Interviewer: The target is a SPOR domain-containing protein from Sphingomonadales.

Its sequence: MDITKIEVPRERNEPVSPPPTLAHPARHWVQVATGKDISALAFDWRRIARKADKLLDGKGPFTTPWVEANRLLAGPYDTASAARLVVNQLKENGIDSFTFTSDAGQEIAPLD

The starting antibody Fv, numbered sequentially along each chain: VH: QVQLVQSGAEVKKPGSSVKVSCKASGYISRSDLAHWVRQAPGQGLEWMGWIMPYYDITQYNEKFKGRVTITADKSTSTAYMELSSLRSEDTAVYYCARGRKFAEYWGQGTTVTVSS VL: DIQMTQSPSSLSASVGDRVTITCKASQNIYYELAWYQQKPGKAPKSLISSADYLQSGVPSRFSGSGSGTDFTLTISSLQPEDFATYFCQQYRRSPYTFGQGTKVEIK

A model of the two together, with the target as the first chain:
Amino acid sequence: MDITKIEVPRERNEPVSPPPTLAHPARHWVQVATGKDISALAFDWRRIARKADKLLDGKGPFTTPWVEANRLLAGPYDTASAARLVVNQLKENGIDSFTFTSDAGQEIAPLD
Amino acid sequence: QVQLVQSGAEVKKPGSSVKVSCKASGYISRSDLAHWVRQAPGQGLEWMGWIMPYYDITQYNEKFKGRVTITADKSTSTAYMELSSLRSEDTAVYYCARGRKFAEYWGQGTTVTVSS
Amino acid sequence: DIQMTQSPSSLSASVGDRVTITCKASQNIYYELAWYQQKPGKAPKSLISSADYLQSGVPSRFSGSGSGTDFTLTISSLQPEDFATYFCQQYRRSPYTFGQGTKVEIK
Repeated sequence: MDITKIEVPRERNEPVSPPPTLAHPARHWVQVATGKDISALAFDWRRIARKADKLLDGKGPFTTPWVEANRLLAGPYDTASAARLVVNQLKENGIDSFTFTSDAGQEIAPLD
Repeated sequence: QVQLVQSGAEVKKPGSSVKVSCKASGYISRSDLAHWVRQAPGQGLEWMGWIMPYYDITQYNEKFKGRVTITADKSTSTAYMELSSLRSEDTAVYYCARGRKFAEYWGQGTTVTVSS
Repeated sequence: DIQMTQSPSSLSASVGDRVTITCKASQNIYYELAWYQQKPGKAPKSLISSADYLQSGVPSRFSGSGSGTDFTLTISSLQPEDFATYFCQQYRRSPYTFGQGTKVEIK
């Protein structure tokens, strides 16, 4: 009996990063909420994604530390302009947000 | 659209404190930062810190650590900057500014003069 | 801290001239750079964010370019109202430092 066929789960929902010195473009995100409590951000994501009327489908949620809190992120987006377009579209749905650009190789964890 | 009105000019003695207010009118995003920036006479701009009033999160320029306190009152849409242990080199125009990341909108400035 | 160095410190130009101002960051700031205009006795005014994104109401003769550490503000045809001091600012990492400024004067 072969027990080695169990598929290893993905460690994270973020893309596999190439080496930082080679992979470079910066990745761009939309910050839709801020908060100290990661479990509260999960509820925030469900509320915000529902209000966003599919604008955020397949785009998250992700988190990363910021100051004494965490960013709740949608993305990644290929360009700063693409992220800014999403910010403007979310505003039309009554959702305040802003862009964030991650460092090359910066770990940004899926929030599941 | 957003207007920022600051409190009036102040003359202070060394060792004292000053507290400058900045009242916003118009639409204020939950994501807005309120920045404080100063400009000494004939010199450039110096970032002091920001507050994100909706979340009550602050970040300070370490140069001012222990002397600057930035607060906000969401009910009056007013941000405050208090600078203590004033020195003559703190003589400057103090600006508040608002924006989601950078300073999109600026107040008129508050002149603070520190002299013996 | 990230140091922001502007060049030149001042320049003299005539109406209609093309003006170029540079800003160099001591570390990679990606695209997180803003440009401001300040006239004597007045607060700064935001011109450009994200290195190249023109703010609402800013004339199209203003443009920005660059990424990483090297950035440029260009005024394609200088107008009388453009004589001012211009500042860059990085907002990548605290403290959000400004360049020392570039004064654009009438020739």

Designer: Every structure and binding outcome here comes from computation rather than experiment.

Interviewer: With light-chain R92->K in CDR-L3, does the candidate hold the target as well as before?

Designer: No, it is predicted to hold less well. Lysine keeps arginine's salt bridge to target D103 and hydrogen bond to the target T101 backbone, so the contacts don't explain the drop. The starting design remains the parent.

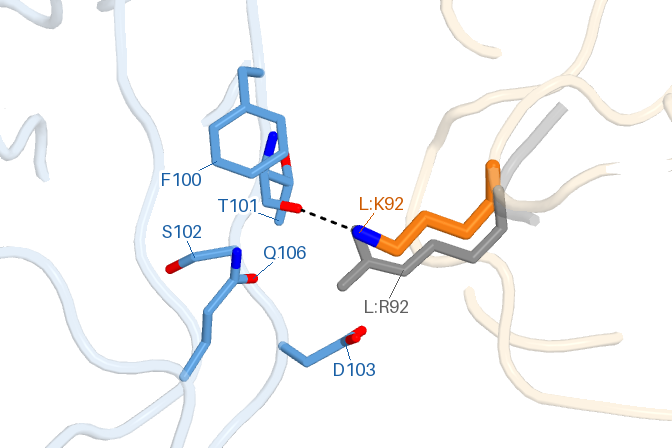
Light-chain R92->K near target T101 and D103, with the old side chain gray, the new orange and target residues blue. The close-ups each come from a single predicted structure, whose polar contacts are dashed; the description keeps to bonds found in a majority of the models.

Interviewer: Which way does binding move with heavy-chain S29->G plus light-chain S49->F and R92->A?

Designer: Sharply downward in the prediction, with no reliable pose. Alanine cannot make the salt bridge to target D103, and glycine lacks the CDR-H1 hydroxyl that bonds to target D96. The bulkier framework residue could also contribute.

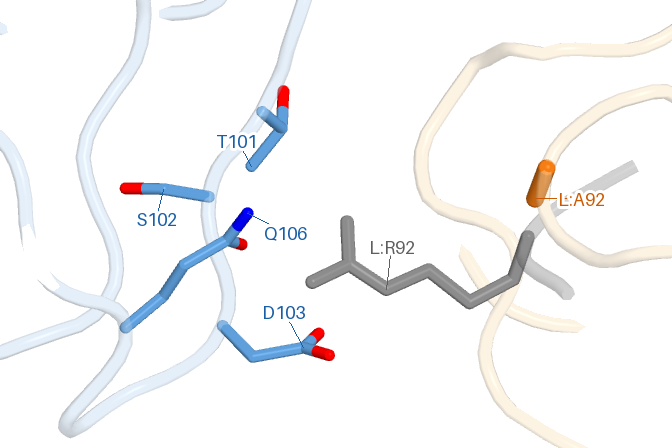
Light-chain R92->A near target T101 and D103.

Interviewer: Is binding better or worse after heavy-chain S29->F, R100->G and K101->Q?

Designer: Neither, it is expected to be similar. F29 loses the bond to target D96, and in CDR-H3, G100 only grazes target F98. Q101 trades target F98 and T99 for packing against target W66 and a hydrogen bond to target R71, perhaps compensating. The parent stays.

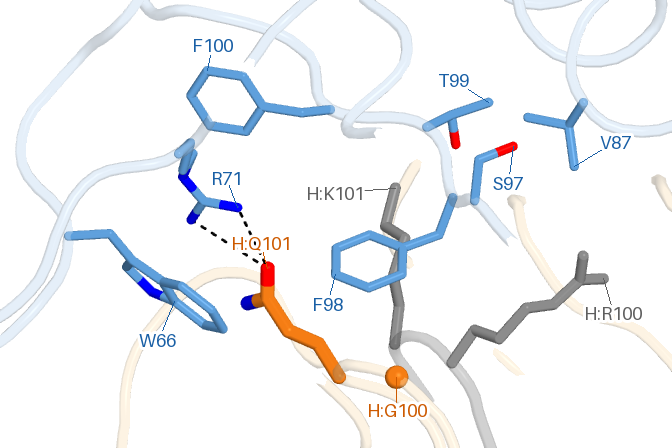
Heavy-chain K101->Q and R100->G near target W66, R71 and F98.

Interviewer: Stronger or weaker with heavy-chain R30->V plus light-chain Y30->W and S50->G?

Designer: Weaker, as modelled. In CDR-H1, valine removes a charge near target R47 but loses the backbone bond to target D96. In CDR-L1, tryptophan still bonds to target D103 but no longer to the target A104 backbone. A new backbone bond from G50 to target R84 apparently doesn't compensate.

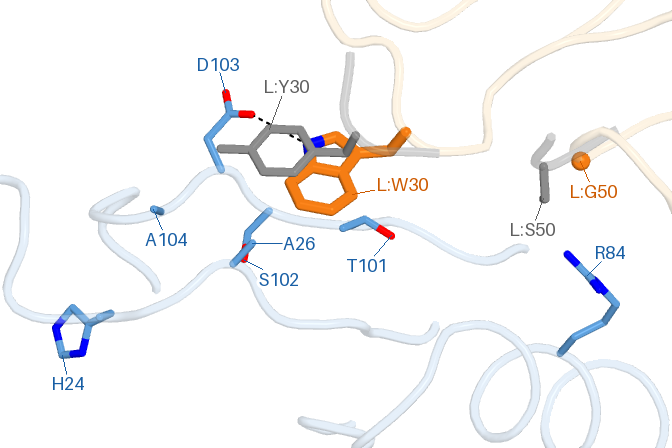
Light-chain Y30->W and S50->G near target R84, T101 and D103.

Interviewer: Is the target bound less tightly after heavy-chain S31->K and R100->F plus light-chain Y30->L?

Designer: Yes, less tightly by prediction. Both heavy-chain replacements still touch target F98, and K31 adds a bond to the target S97 backbone. But leucine keeps only target T101, where tyrosine also packs against target A26 and bonds to target D103 and A104, a plausible cost.

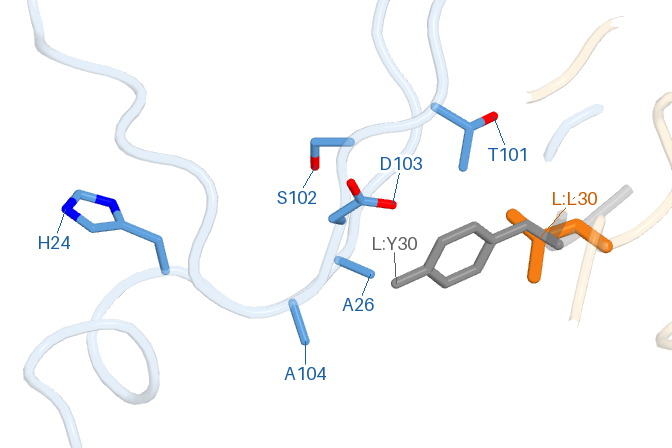
Light-chain Y30->L near target A26, T101 and D103.

Interviewer: Does the hold survive heavy-chain S31->Y and Y55->F plus light-chain Y30->L?

Designer: No, the predicted hold is far poorer, without a dependable pose. Light-chain Y30 again loses its ring and hydroxyl, a large ring may crowd target F98, and the CDR-H2 tyrosine against target T34 loses its hydroxyl. Their effects can't be separated.

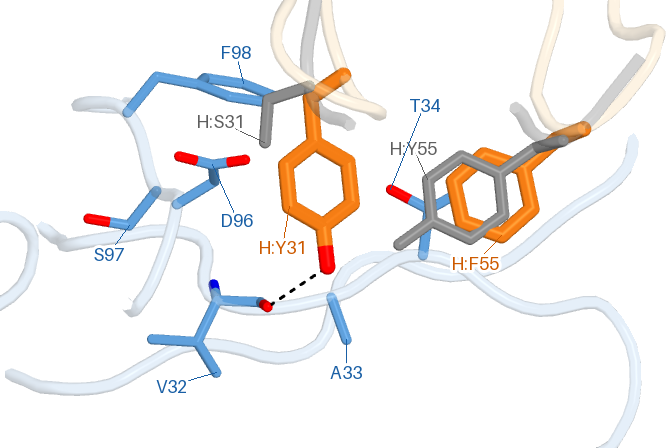
Heavy-chain S31->Y and Y55->F near target T34 and F98.

Interviewer: Where does binding go with heavy-chain Y27->I and Q59->W plus light-chain Y30->Q?

Designer: Steeply downward, computationally, and the pose is uncertain. The tyrosines that bond to target D96 and D103 both go, which may matter, while tryptophan adds bulk where glutamine just brushes target V67.

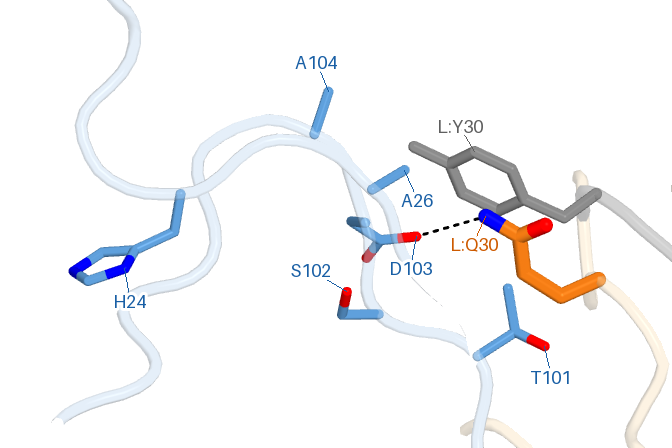
Light-chain Y30->Q near target A26, T101 and D103.

Interviewer: Better or worse after heavy-chain R100->V alone?

Designer: Much better, the prediction says, and this becomes the parent. Both residues pack against target F98, so the contacts don't explain the gain. A compact nonpolar side chain may suit that aromatic surface better than a long, charged one.

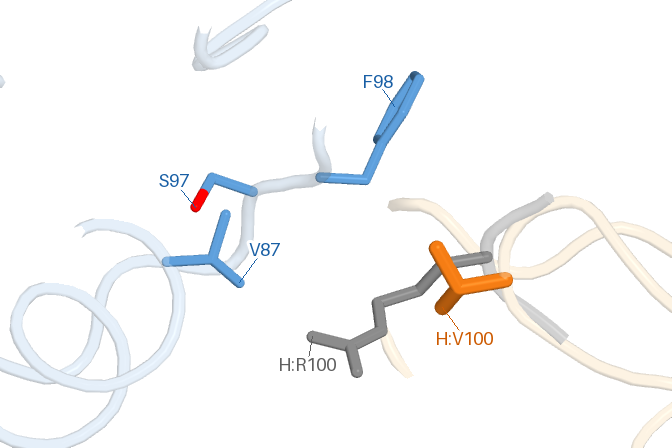
Heavy-chain R100->V near target F98.

Interviewer: Pick the word for heavy-chain S29->L and V100->P plus light-chain Y31->W: stronger or weaker?

Designer: Far weaker in the model, with no trustworthy pose. Leucine cannot replace serine's hydrogen bond to target D96, proline constrains CDR-H3, and tryptophan enlarges a CDR-L1 residue that has no stable contact. The cause is unresolved.

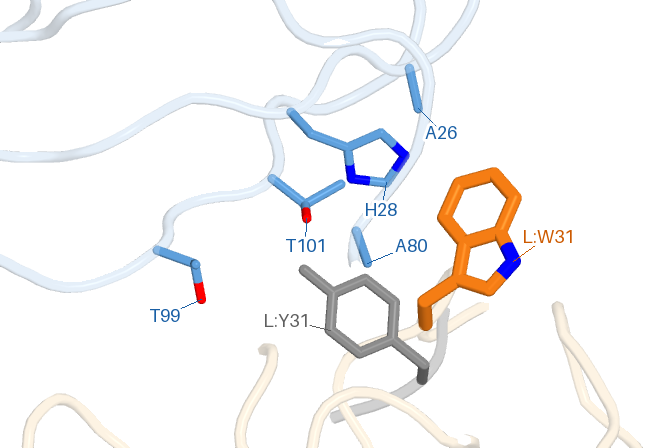
Light-chain Y31->W near target T99 and T101.

Interviewer: Does the grip loosen after heavy-chain Y27->Q and S31->N plus light-chain R92->P?

Designer: Yes, it is predicted to loosen. N31 still meets target F98, but heavy-chain positions 27, 29 and 30 all lose their bonds to target D96, and proline gives up target T101 and D103. Those losses together probably account for it.

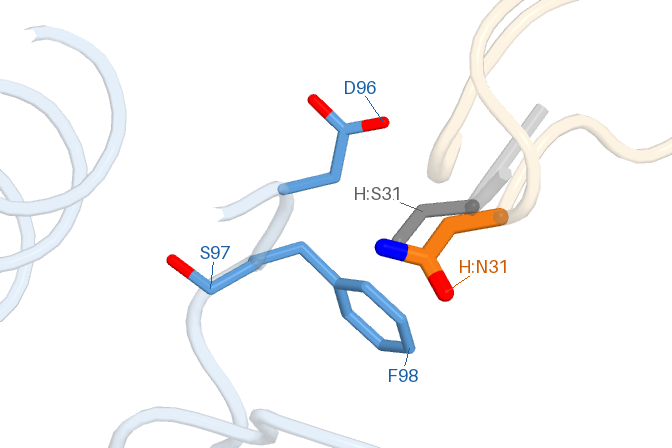
Heavy-chain S31->N near target D96 and F98.

Interviewer: With heavy-chain V100->P and F102->W plus light-chain Y31->E, does it hold on as well?

Designer: Yes, and even better by prediction, making this the parent. The pose shifts, surrendering the bonds to target D96. P100 stays on target F98 and W102 newly joins it, while E31 accepts hydrogen bonds from target T99, T101 and the F100 backbone. Heavy-chain L33 also gains target W66. The credit belongs to the combination, though proline is evidently tolerated here.

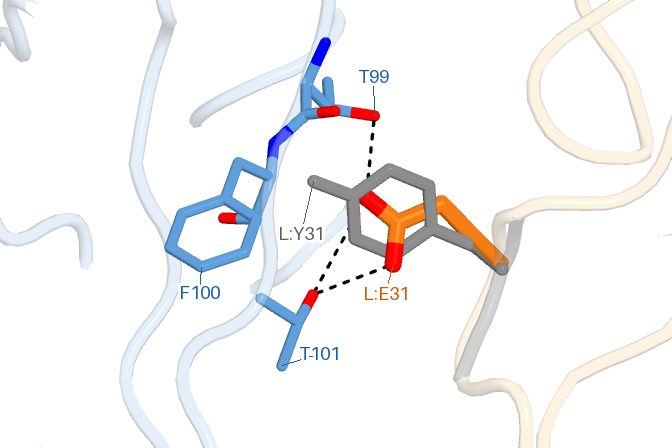
Light-chain Y31->E near target T99, F100 and T101, with the old binder laid onto the new pose.

Interviewer: Which direction with heavy-chain R30->M plus light-chain E32->R and Y96->L?

Designer: Far downward as computed, with no convincing pose. The original residues only skim target D44, F100 and W66, respectively, so lost contacts explain little. Reversing the light-chain E32 charge near target R71 might cause repulsion.

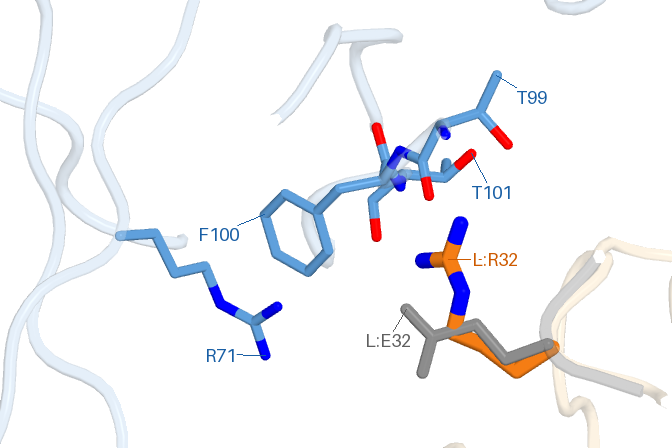
Light-chain E32->R near target R71 and F100, with the variant laid onto the earlier pose.

Interviewer: Would it bind better or worse after heavy-chain K101->M plus light-chain S50->D and Y53->P?

Designer: Neither, the predictions are similar. Methionine keeps target W66 and F98 without putting a positive charge beside target R71. In CDR-L2, aspartate gains a salt bridge to target R84 and bonds to target T99. But proline loses target V87, and light-chain E31 loses its bond to target T99. These may cancel, and the parent stays.

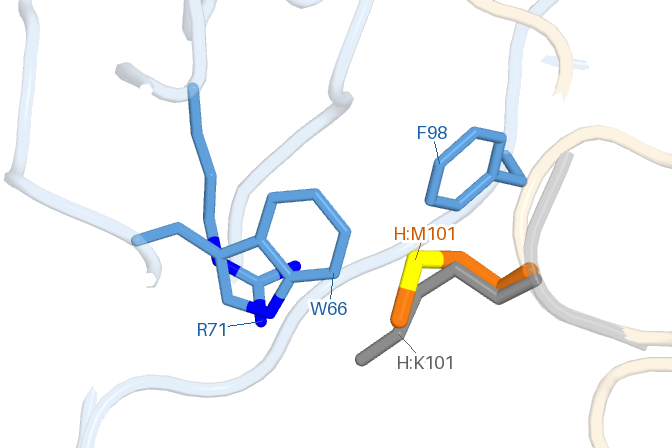
Heavy-chain K101->M near target W66, R71 and F98.

Interviewer: Stronger or weaker with heavy-chain M52->F and W102->Y plus light-chain R93->N?

Designer: Weaker, in the prediction. F52 swaps target T34 for F98, Y102 loses target F98, and light-chain position 93 has no stable contact either way. The pose shifts, regaining target D96 while heavy-chain Y55 leaves target G35 and K36, seemingly a poor trade.

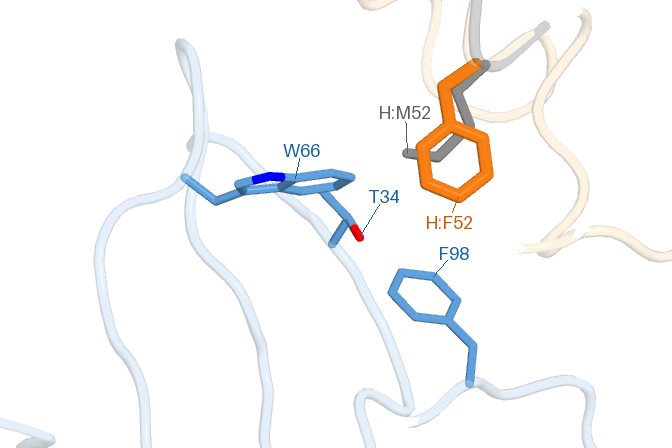
Heavy-chain M52->F near target T34, W66 and F98, with the old binder laid onto the new pose.

Interviewer: Is binding less tight after heavy-chain W50->Y plus light-chain Y30->K and S49->D?

Designer: Yes, much less tight as modelled. Tyrosine hardly reaches target W66 and V67, which the larger CDR-H2 tryptophan covers, and lysine loses target D103. D49 forms a salt bridge with target R84, but the pose moves and light-chain E31 loses bonds. The two aromatic positions probably matter more than that bridge.

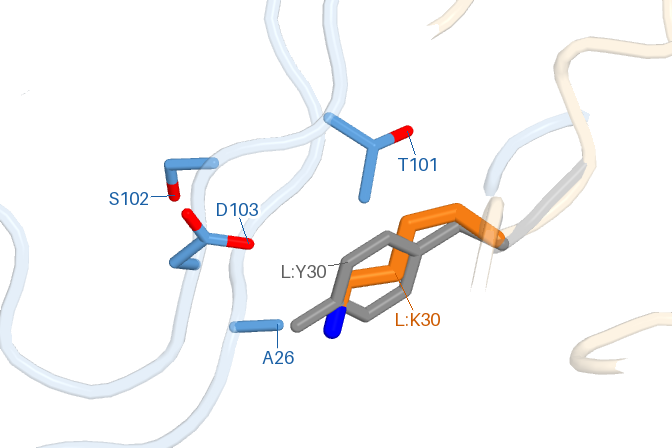
Light-chain Y30->K near target T101 and D103, with the old binder laid onto the new pose.

Interviewer: Does it still hold as well with heavy-chain A34->S and K101->L plus light-chain S50->N?

Designer: Yes, and the predicted hold improves, so this becomes the parent. Leucine keeps target W66 and F98 while removing the charge beside target R71. Where serine barely reaches, N50 bonds to target T99 through its amide and to target R84 through its backbone. S34 has no stable contact. No substitution is isolated, but the first two of those changes in contact chemistry look favorable.

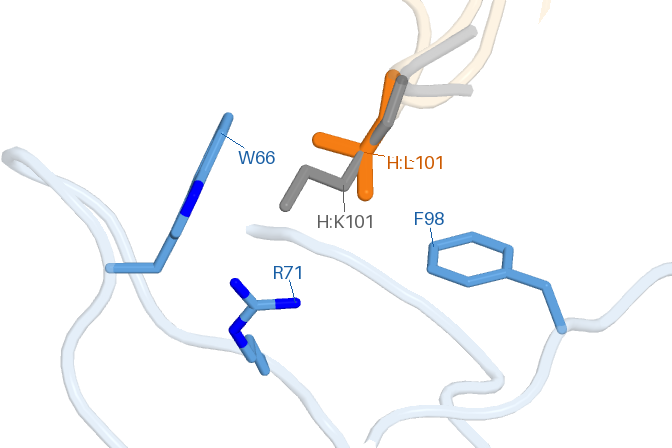
Heavy-chain K101->L near target W66, R71 and F98.

Interviewer: Which way with heavy-chain P100->N and W102->N plus light-chain N50->S?

Designer: Strongly downward, by prediction. N100 still touches target F98, but N102 does not, and serine bonds to target R84 without reaching target T99. Contacts with target D96 return, yet apparently cannot replace the aromatic packing and lost bonds.

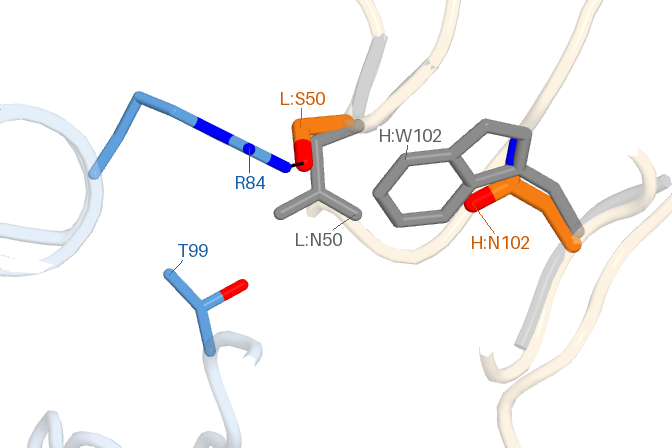
Light-chain N50->S and heavy-chain W102->N near target R84 and T99, with the old binder laid onto the new pose.

Interviewer: Better or worse after heavy-chain Y55->W plus light-chain E32->D and R93->I?

Designer: Neither, it is expected to be similar. Tryptophan keeps target G35 and K36 and adds target D37, while isoleucine forfeits a salt bridge to target D103 and the shorter aspartate loses only glancing contacts. The changes may offset each other, and the parent stays.

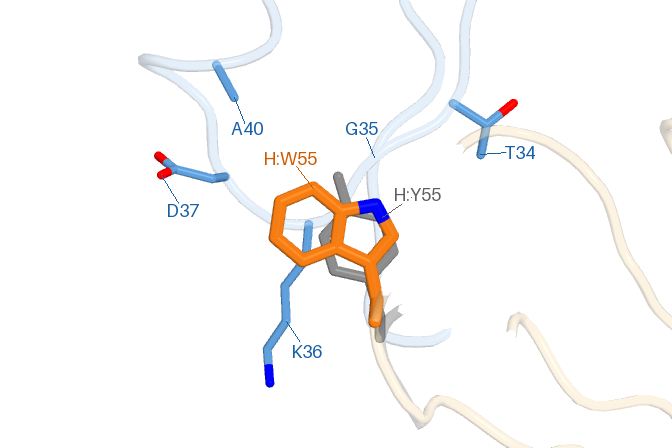
Heavy-chain Y55->W near target G35, K36 and D37.

Interviewer: Which design comes out best overall?

Designer: The one carrying heavy-chain A34->S, R100->P, K101->L and F102->W with light-chain Y31->E and S50->N. It has a confident modelled interface and far better predicted binding than the start.

Its sequence: VH: QVQLVQSGAEVKKPGSSVKVSCKASGYISRSDLSHWVRQAPGQGLEWMGWIMPYYDITQYNEKFKGRVTITADKSTSTAYMELSSLRSEDTAVYYCARGPLWAEYWGQGTTVTVSS VL: DIQMTQSPSSLSASVGDRVTITCKASQNIYEELAWYQQKPGKAPKSLISNADYLQSGVPSRFSGSGSGTDFTLTISSLQPEDFATYFCQQYRRSPYTFGQGTKVEIK

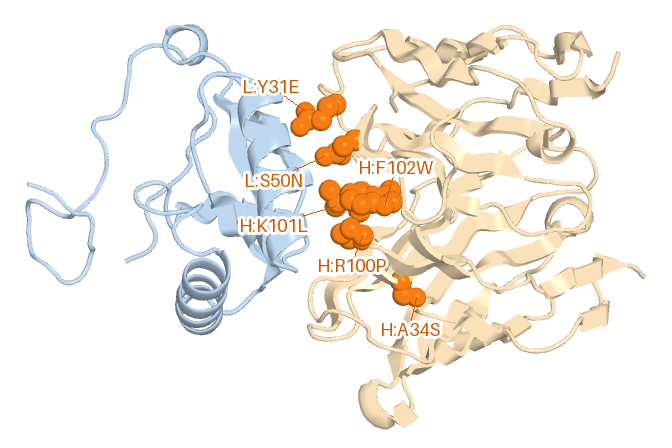
The final complex, with the target pale blue, the binder pale orange and side chains that differ from the start as orange spheres.

Interviewer: What does this target want from a binder?

Designer: The predictions favor nonpolar packing over target W66 and F98: a compact residue at heavy-chain 100, leucine at 101, and tryptophans at 50 and 102. Either tyrosine or tryptophan at heavy-chain 55 can cover target G35 and K36.

Beside that patch, they favor hydrogen-bonding partners for the target strand from T99 to T101, namely light-chain E31 and N50. Light-chain Y30 and R92 engage target D103, and light-chain D52 and Y53 meet target R84. Bonds to target D96 appear dispensable once the pose shifts.

They argue for avoiding arginine at heavy-chain 100 and, less certainly, positive charge near target R71 or smaller residues at the two tryptophans. Every candidate replacing light-chain Y30 or R92 is predicted to bind worse, although only R92->K is tested alone.